# Redesigning a minibinder against dihydrofolate reductase

Our target is a bacterial dihydrofolate reductase.

Target sequence: MLVSIIVAASENNVIGINNMLPWRLSTDLKYFKSTTLGKPIVMGRKTFESLGKPLPGRPNIVITRQADYQPEGVYVVGSIKEGIEKAKTFEGEELFITGGSQIFEQAWPLIERIYLTRVYAVVPGDAFFPQIDGSEFELVSDERHEADEKNEHPFSFQVWERIKY

Starting minibinder: MSLEEQLKAFVRMDEEEQVEWLREQMRKAAEELGLTPKEFKRAMLKAVAKYGRSNSPLQFAYADIEDILERLVKEEEQ

Here is the predicted structure of the unmutated complex.
């Protein structure tokens, strides 16, 4: 099963501020939901709480060390490794690591593909995405979108794939 | 209960409950304020954007709310 990240990050690699998105990009929110539909999503507790409820139509796997954390409609695990193992019990070819910063950092050695919405803005934030190293991943797709009424900034849907030497 | 508090509760509803809640608010807005369905959609999305600046689940729900409202406007104008 392919281990992928899906994330939106600004030009200065911000992914959040105060557990919030620093922008409104309706096209990206729809892209996130459609791209992950029918596939396991693996996330930290704070990222899950920022959603407000489980995303329908896919397994929701939440990583926490809190023993009594058992929200309805999710699978709770204690680690990234357990999260990936749980995701692999479902049918399919791909799972998505959906954040936050610590989860991306811990999962990084295992990542084979990154679905990156590159938001063309410099914004303040307190949560970050790791800098992608061009010797480690290569850009294989880049679909540019302009700002409009529903999207505050221009952005690209990018796909990066780990380089196999 | 303020609109902000109602929207915070709304984001935890399932899809069917969300559609019915928005339908009822559209009906009330027409009766109490004389708003057309399109005027209600515009006002509601402005409120969602405003309150979503301090509520992540609501911020995340904006696109879904927009889609529901587009459906409801179309239904009321047939």
């Amino acid at each position: 099963m392919l281990v992928s990240i899906i994330v939106a990050a600004s030009e200065n690699n911000v992914i959040g501020i105060n557990n919030m998105l620093p922008w409104r990009l309706s096209t990206d929110l729809k892209y996130f939901k459609s791209t992950t539909l029918g596939k396991p999503i693996v996330m930290g507790r704070k990222t899950f709480e920022s959603l407000g409820k489980p995303l329908p139509g896919r397994p929701n796997i939440v990583i926490t060390r809190q023993a009594d954390y058992q929200p309805e409609g999710v699978y709770v695990v204690g680690s990234i490794k357990e999260g990936i193992e749980k995701a692999k019990t479902f049918e399919g070819e791909e799972l998505f690591i959906t954040g936050g910063s610590q989860i991306f950092e811990q999962a990084w050695p295992l990542i084979e593909r990154i679905y990156l919405t590159r938001v063309y803005a410099v914004v303040p934030g307190d949560a970050f995405f790791p800098q992608i190293d061009g010797s480690e991943f290569e850009l294989v797709s880049d679909e540019r979108h302009e700002a409009d009424e529903k999207n505050e900034h221009p952005f690209s849907f990018q796909v990066w794939e780990r380089i196999k030497y | 209960m303020s609109l902000e508090e109602q929207l915070k509760a709304f984001v935890r509803m399932d899809e069917e409950e969300q559609v019915e809640w928005l339908r009822e608010q559209m009906r009330k807005a027409a009766e109490e304020l004389g708003l057309t369905p399109k005027e209600f959609k515009r006002a509601m999305l402005k409120a969602v954007a405003k309150y979503g600046r301090s509520n992540s689940p609501l911020q995340f729900a904006y696109a879904d709310i927009e889609d529901i409202l587009e459906r409801l406007v179309k239904e009321e104008e047939q």

Every structure and every effect on binding we discuss is a computer prediction, not a measurement.

## Round 1: F60M+E66V+D67T

We begin on binder helix 4. F60 nestles among the target's L29, F32, K33, L51 and L55, while E66 and D67 form salt bridges with its K150 and K30.

The combination is predicted to be harmful, so we keep the starting design. No reliable pose emerges. Losing an aromatic anchor and both charges could explain this, but we cannot apportion the blame.

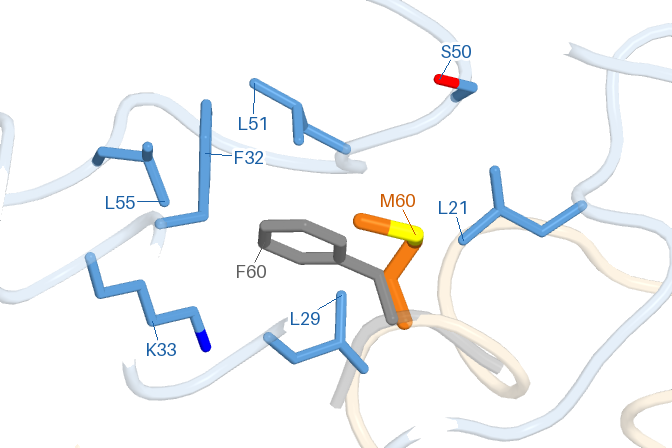
F60M, with the old side chain gray, the new one orange, and target residues including L29, F32 and L51 blue. Dashes in these pictures mark polar contacts in a single prediction; a bond that most other predictions lack is treated as absent in the text.

## Round 2: E66Q

Now we change only E66, which leans against target K150 and pairs with its charge.

The prediction is essentially unchanged, and the starting design remains the current lead. Glutamine keeps the packing without the salt bridge, suggesting that this charge pair is dispensable.

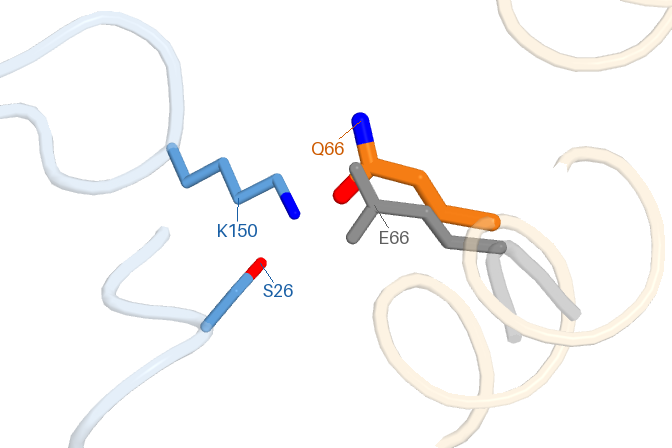
E66Q beside target S26 and K150.

## Round 3: P57I+Q59M+E70A

Still on helix 4, P57 rests on target S50, L51 and G52. Q59 touches target M20 and L21, hydrogen-bonding to the L21 backbone, and E70 pairs with target K150.

This design comes out far behind in the prediction, with no trustworthy pose. Methionine cannot reproduce glutamine's hydrogen bond, and isoleucine may fit poorly in proline's place.

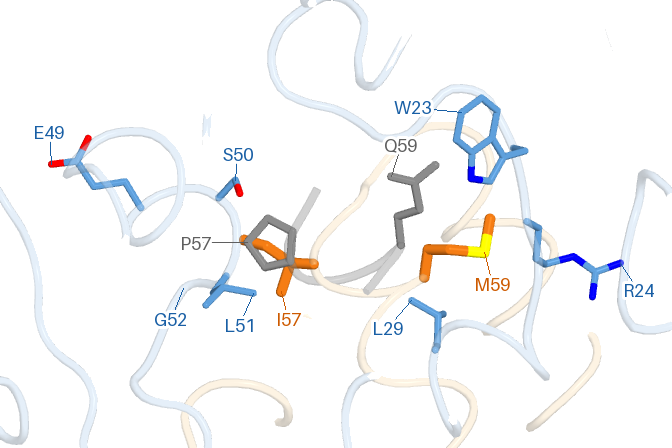
P57I and Q59M with target residues including L29, S50, L51 and G52.

## Round 4: D14P+S54F+S56Y

Binder D14, in a loop, grazes target K53, and S54, on helix 3, grazes target M20. On helix 4, S56 touches target M20 and S50 and hydrogen-bonds to the backbones of N19 and S50.

Together, the substitutions are predicted to be very harmful, and the binder cannot be placed with confidence. Perhaps tyrosine is too large for a site where serine reaches the target's backbone.

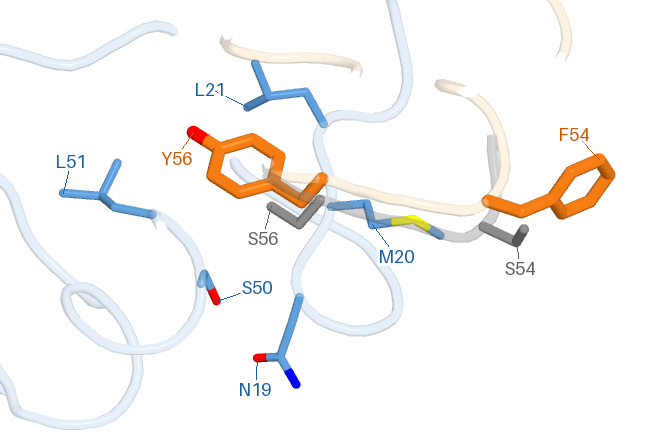
S56Y and S54F near target N19, M20, L21 and S50.

## Round 5: S54N+F60W+Y62E

Here we revisit S54, at the edge of target M20, and F60, in the hydrophobic patch around target L29, F32 and L51. Binder Y62 lies against target R24.

The trio is predicted to be helpful and becomes the current lead. W60 adds target L21, gives up L55, and hydrogen-bonds to K33 through its own backbone. E62 gains a salt bridge with R24, while N54 still only brushes M20. The broader ring and the complementary charge are both plausible contributors, but neither is isolated.

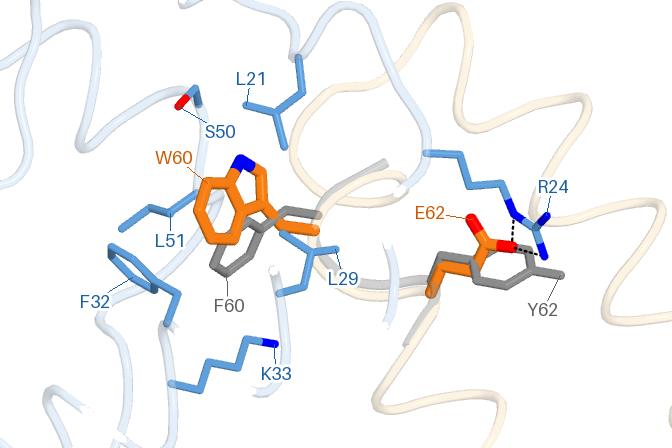
F60W and Y62E with target residues including L21, R24, L29, F32 and L51.

## Round 6: M44I

Binder M44 sits on helix 3 and makes no persistent contact with the target.

Isoleucine comes out far ahead in the prediction, and we carry it forward. It makes no lasting contact either, yet helix 4 changes its interactions. E62 gains a hydrogen bond to target S26 and packing on L29, and D67 gains a salt bridge with target K33. Meanwhile, E62 stops packing on R24, and E66 on K150. We might infer that altered packing within the binder seats helix 4 better.

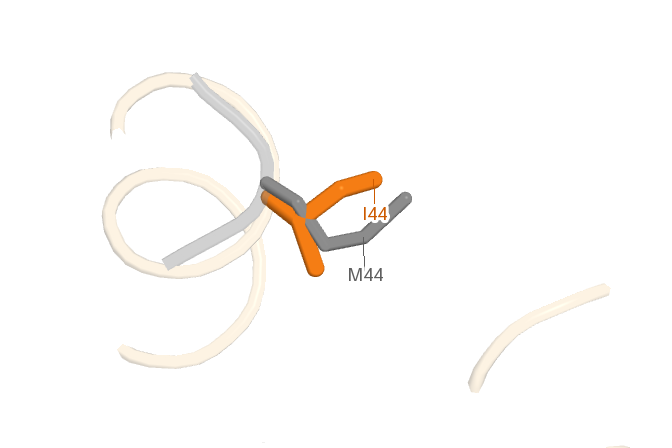
M44I, with the old binder laid onto the new pose and no target residue close enough to draw.

## Round 7: R12T+R53I+Q59I

On helix 1, R12 hydrogen-bonds to the backbone of target G52. On helix 3, R53 forms a salt bridge with target E152. Q59 holds the backbone of target L21.

The set is predicted to be very harmful. All these bonds vanish, as does the one from binder S56 to target N19. I59 settles against target L29 and I53 skims M20, apparently poor compensation for the lost polar contacts.

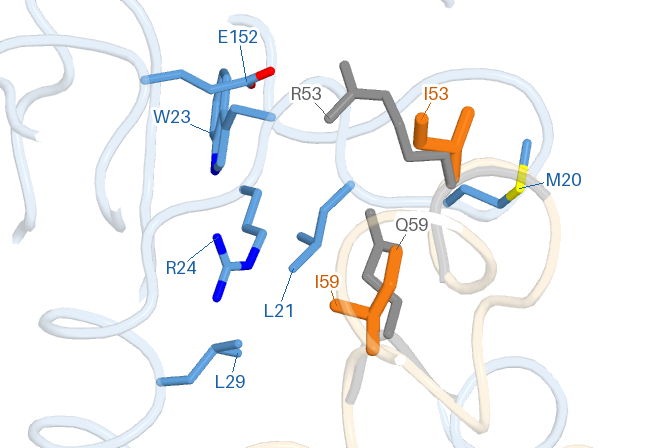
Q59I and R53I with target residues including M20, L21, L29 and E152.

## Round 8: M13Y+E15K+D67I

Binder M13, in a loop, lightly touches target K53, and E15, on helix 2, brushes target P56. D67 bridges to target K30 and K33.

In the prediction, this variant falls far behind. Y13 gains a backbone hydrogen bond to K53, but K15 and I67 find no stable partner. Binder Q59 switches from the backbone of target L21 to W23, while S56 loses N19 and W60 loses L21. Removing an acid between lysines may unsettle the whole helix.

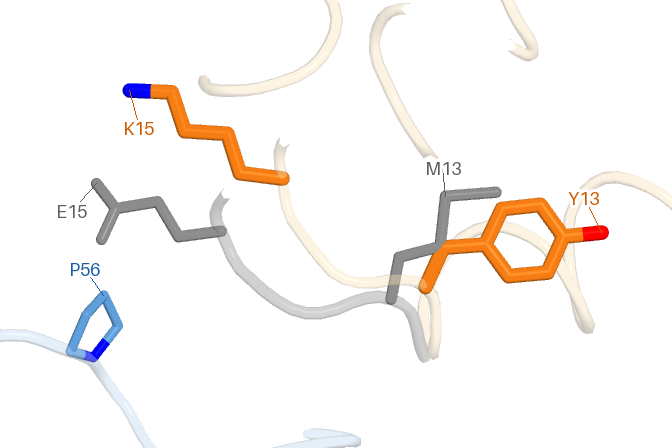
M13Y and E15K near target P56.

## Round 9: N55W

N55, in the loop before binder helix 4, makes only glancing contact with target M20.

Tryptophan is predicted to be harmless but no improvement, so the current lead stays. Binder Q59 picks up packing on M20, but W55 itself still just grazes it. The ring probably has little to grip.

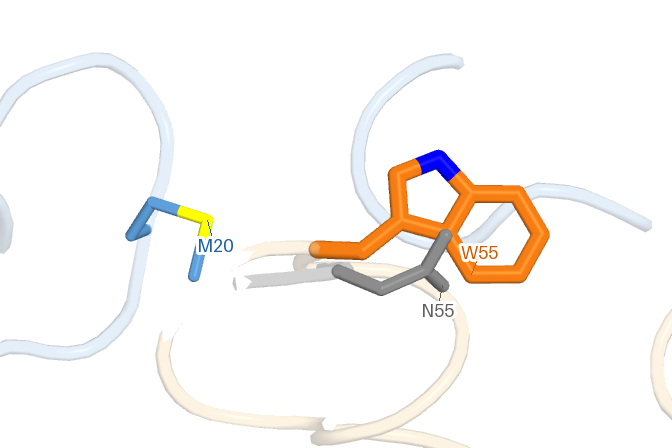
N55W beside target M20.

## Round 10: E15G+A49I+S56D

Binder E15 skims target P56, and A49, on helix 3, rests on target R24. S56 bonds to the backbones of target N19 and S50.

This combination is predicted to do serious harm. G15 loses touch, and I49 stays on R24. D56 shifts to target M20 and the L21 backbone, while binder Q59 loses L21 and A63 loses L29. Aspartate, unable to donate hydrogen bonds as serine does, may disrupt this network.

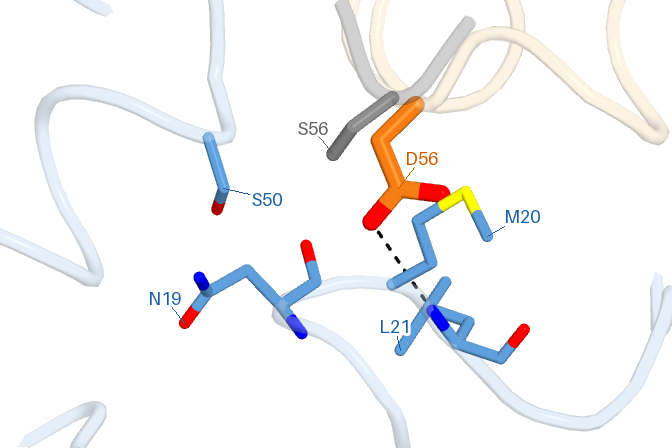
S56D among target N19, M20, L21 and S50.

## Round 11: A49L+N54Q+Q59Y

Again we change A49, against target R24, and Q59, bonded to the backbone of target L21, along with N54 at the fringe of target M20.

The result comes out far behind in the prediction. L49 and Q54 keep their predecessors' contacts. Y59 spreads over target L21, R24 and L29 and bonds to the W23 and L25 backbones. However, binder R12 loses its bond to G52, S56 its bond to N19, and A63 its packing on L29. A locally well-connected ring may be displacing the rest of the interface.

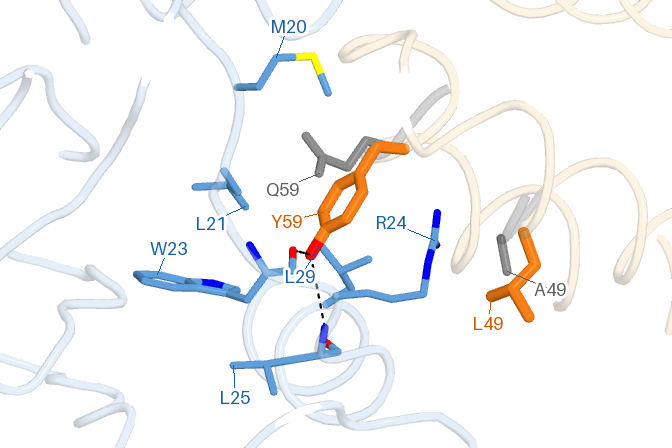
Q59Y and A49L with target L21, W23, R24, L25 and L29 among the residues shown.

## Round 12: D14P

In the current lead, loop residue D14 has no lasting contact with the target.

Proline is predicted to be neutral, and we keep aspartate. P14 makes no steady contact either. Although the background has changed, this points toward S54F or S56Y as the trouble in round 4.

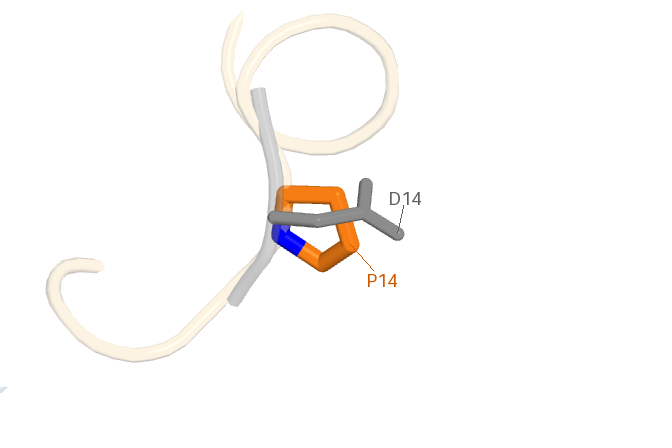
D14P, with no target residue near enough to show.

## Round 13: S56Y+W60F+E62R

On helix 4, S56 holds the backbones of target N19 and S50, and W60 covers target L21, L29, F32 and L51. E62 engages target R24, S26 and L29.

These substitutions are predicted to be highly harmful, leaving no dependable pose. Phenylalanine was accommodated in the starting design, so suspicion falls more on the bulky Y56 and on R62, which could repel target R24.

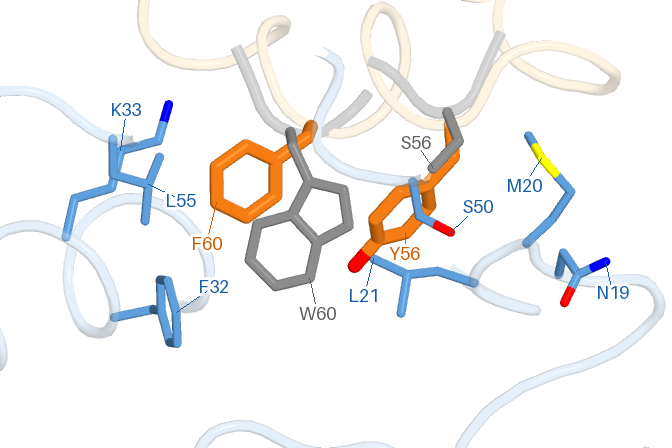
W60F and S56Y with target residues including N19, L21, F32 and S50.

## Round 14: F10L

Binder F10, on helix 1, has no regular partner on the target.

The prediction is about level, so the current lead stands. L10 also stays clear of the target. Binder V11 gains a backbone hydrogen bond to target K53 while R12 loses its bond to G52, perhaps an even trade.

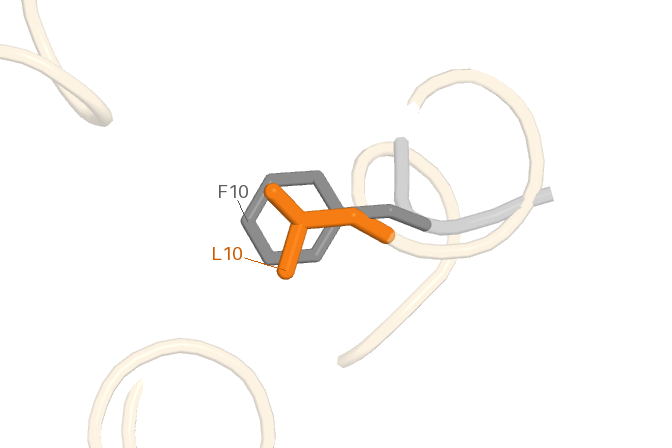
F10L, with no target residue within drawing range.

## Round 15: A9K+M13F+A30R

Binder A9, on helix 1, and A30, on helix 2, make no sustained target contact. M13 just reaches target K53.

The trio comes out ahead in the prediction and becomes the current lead. K9 and R30 remain without steady partners, and F13 only brushes K53. The contacts do not explain the gain.

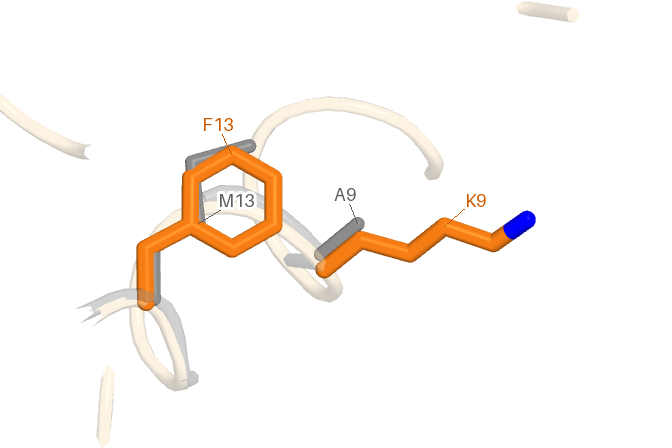
M13F and A9K, with no target residue close enough to appear.

## Round 16: R53A+N55D+S56I

Binder R53 pairs with target E152, N55 skims target M20, and S56 bonds to the backbones of target N19 and S50.

The change is predicted to be very harmful, and no convincing pose remains. Losing both the salt bridge and serine's hydroxyl is a likely cause.

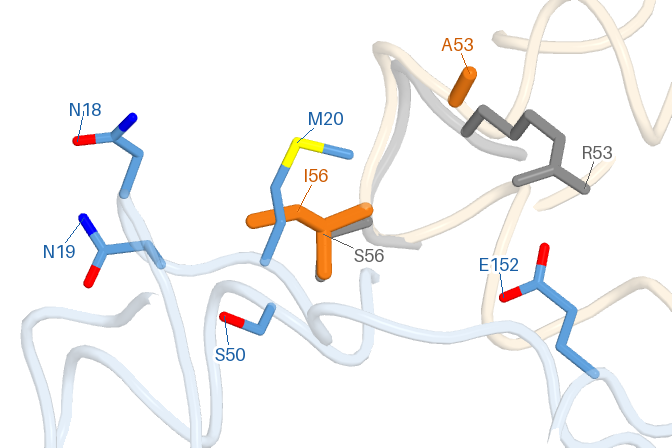
S56I and R53A near target N19, M20, S50 and E152.

## What this target wants

Our best design comes from round 15 and carries A9K+M13F+A30R+M44I+S54N+F60W+Y62E. It comes out far ahead of the start in the prediction, with a confidently modelled interface.

Final sequence: MSLEEQLKKFVRFDEEEQVEWLREQMRKAREELGLTPKEFKRAILKAVAKYGRNNSPLQWAEADIEDILERLVKEEEQ

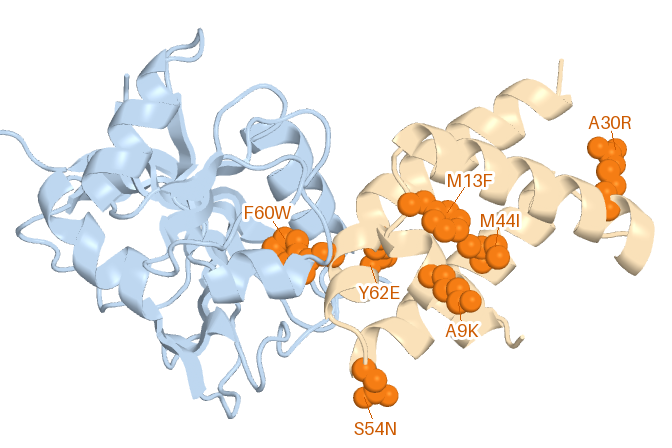
The final complex, with the target pale blue, the binder pale orange, and side chains that differ from the start as orange spheres.

The predictions favor an interface carried by binder helix 4, with an aromatic residue at 60, tryptophan in our best design, against target L21, L29, F32 and L51. Beside it, they favor compact S56 and P57 at the target's S50 region, and Q59 bonded to the L21 backbone.

They also favor complementary charges: binder E62 facing target R24, D64 and D67 facing K33, and R53 facing E152. The charge at 66 looks optional, at least in the starting design. Away from the interface, isoleucine at 44 gives the clearest predicted gain from a single substitution.

The predictions argue against enlarging S56, replacing Q59 with a hydrophobic or aromatic residue, or removing the acid at 67. Every such design falls behind, although each also carries other substitutions, so these are warnings drawn from a pattern.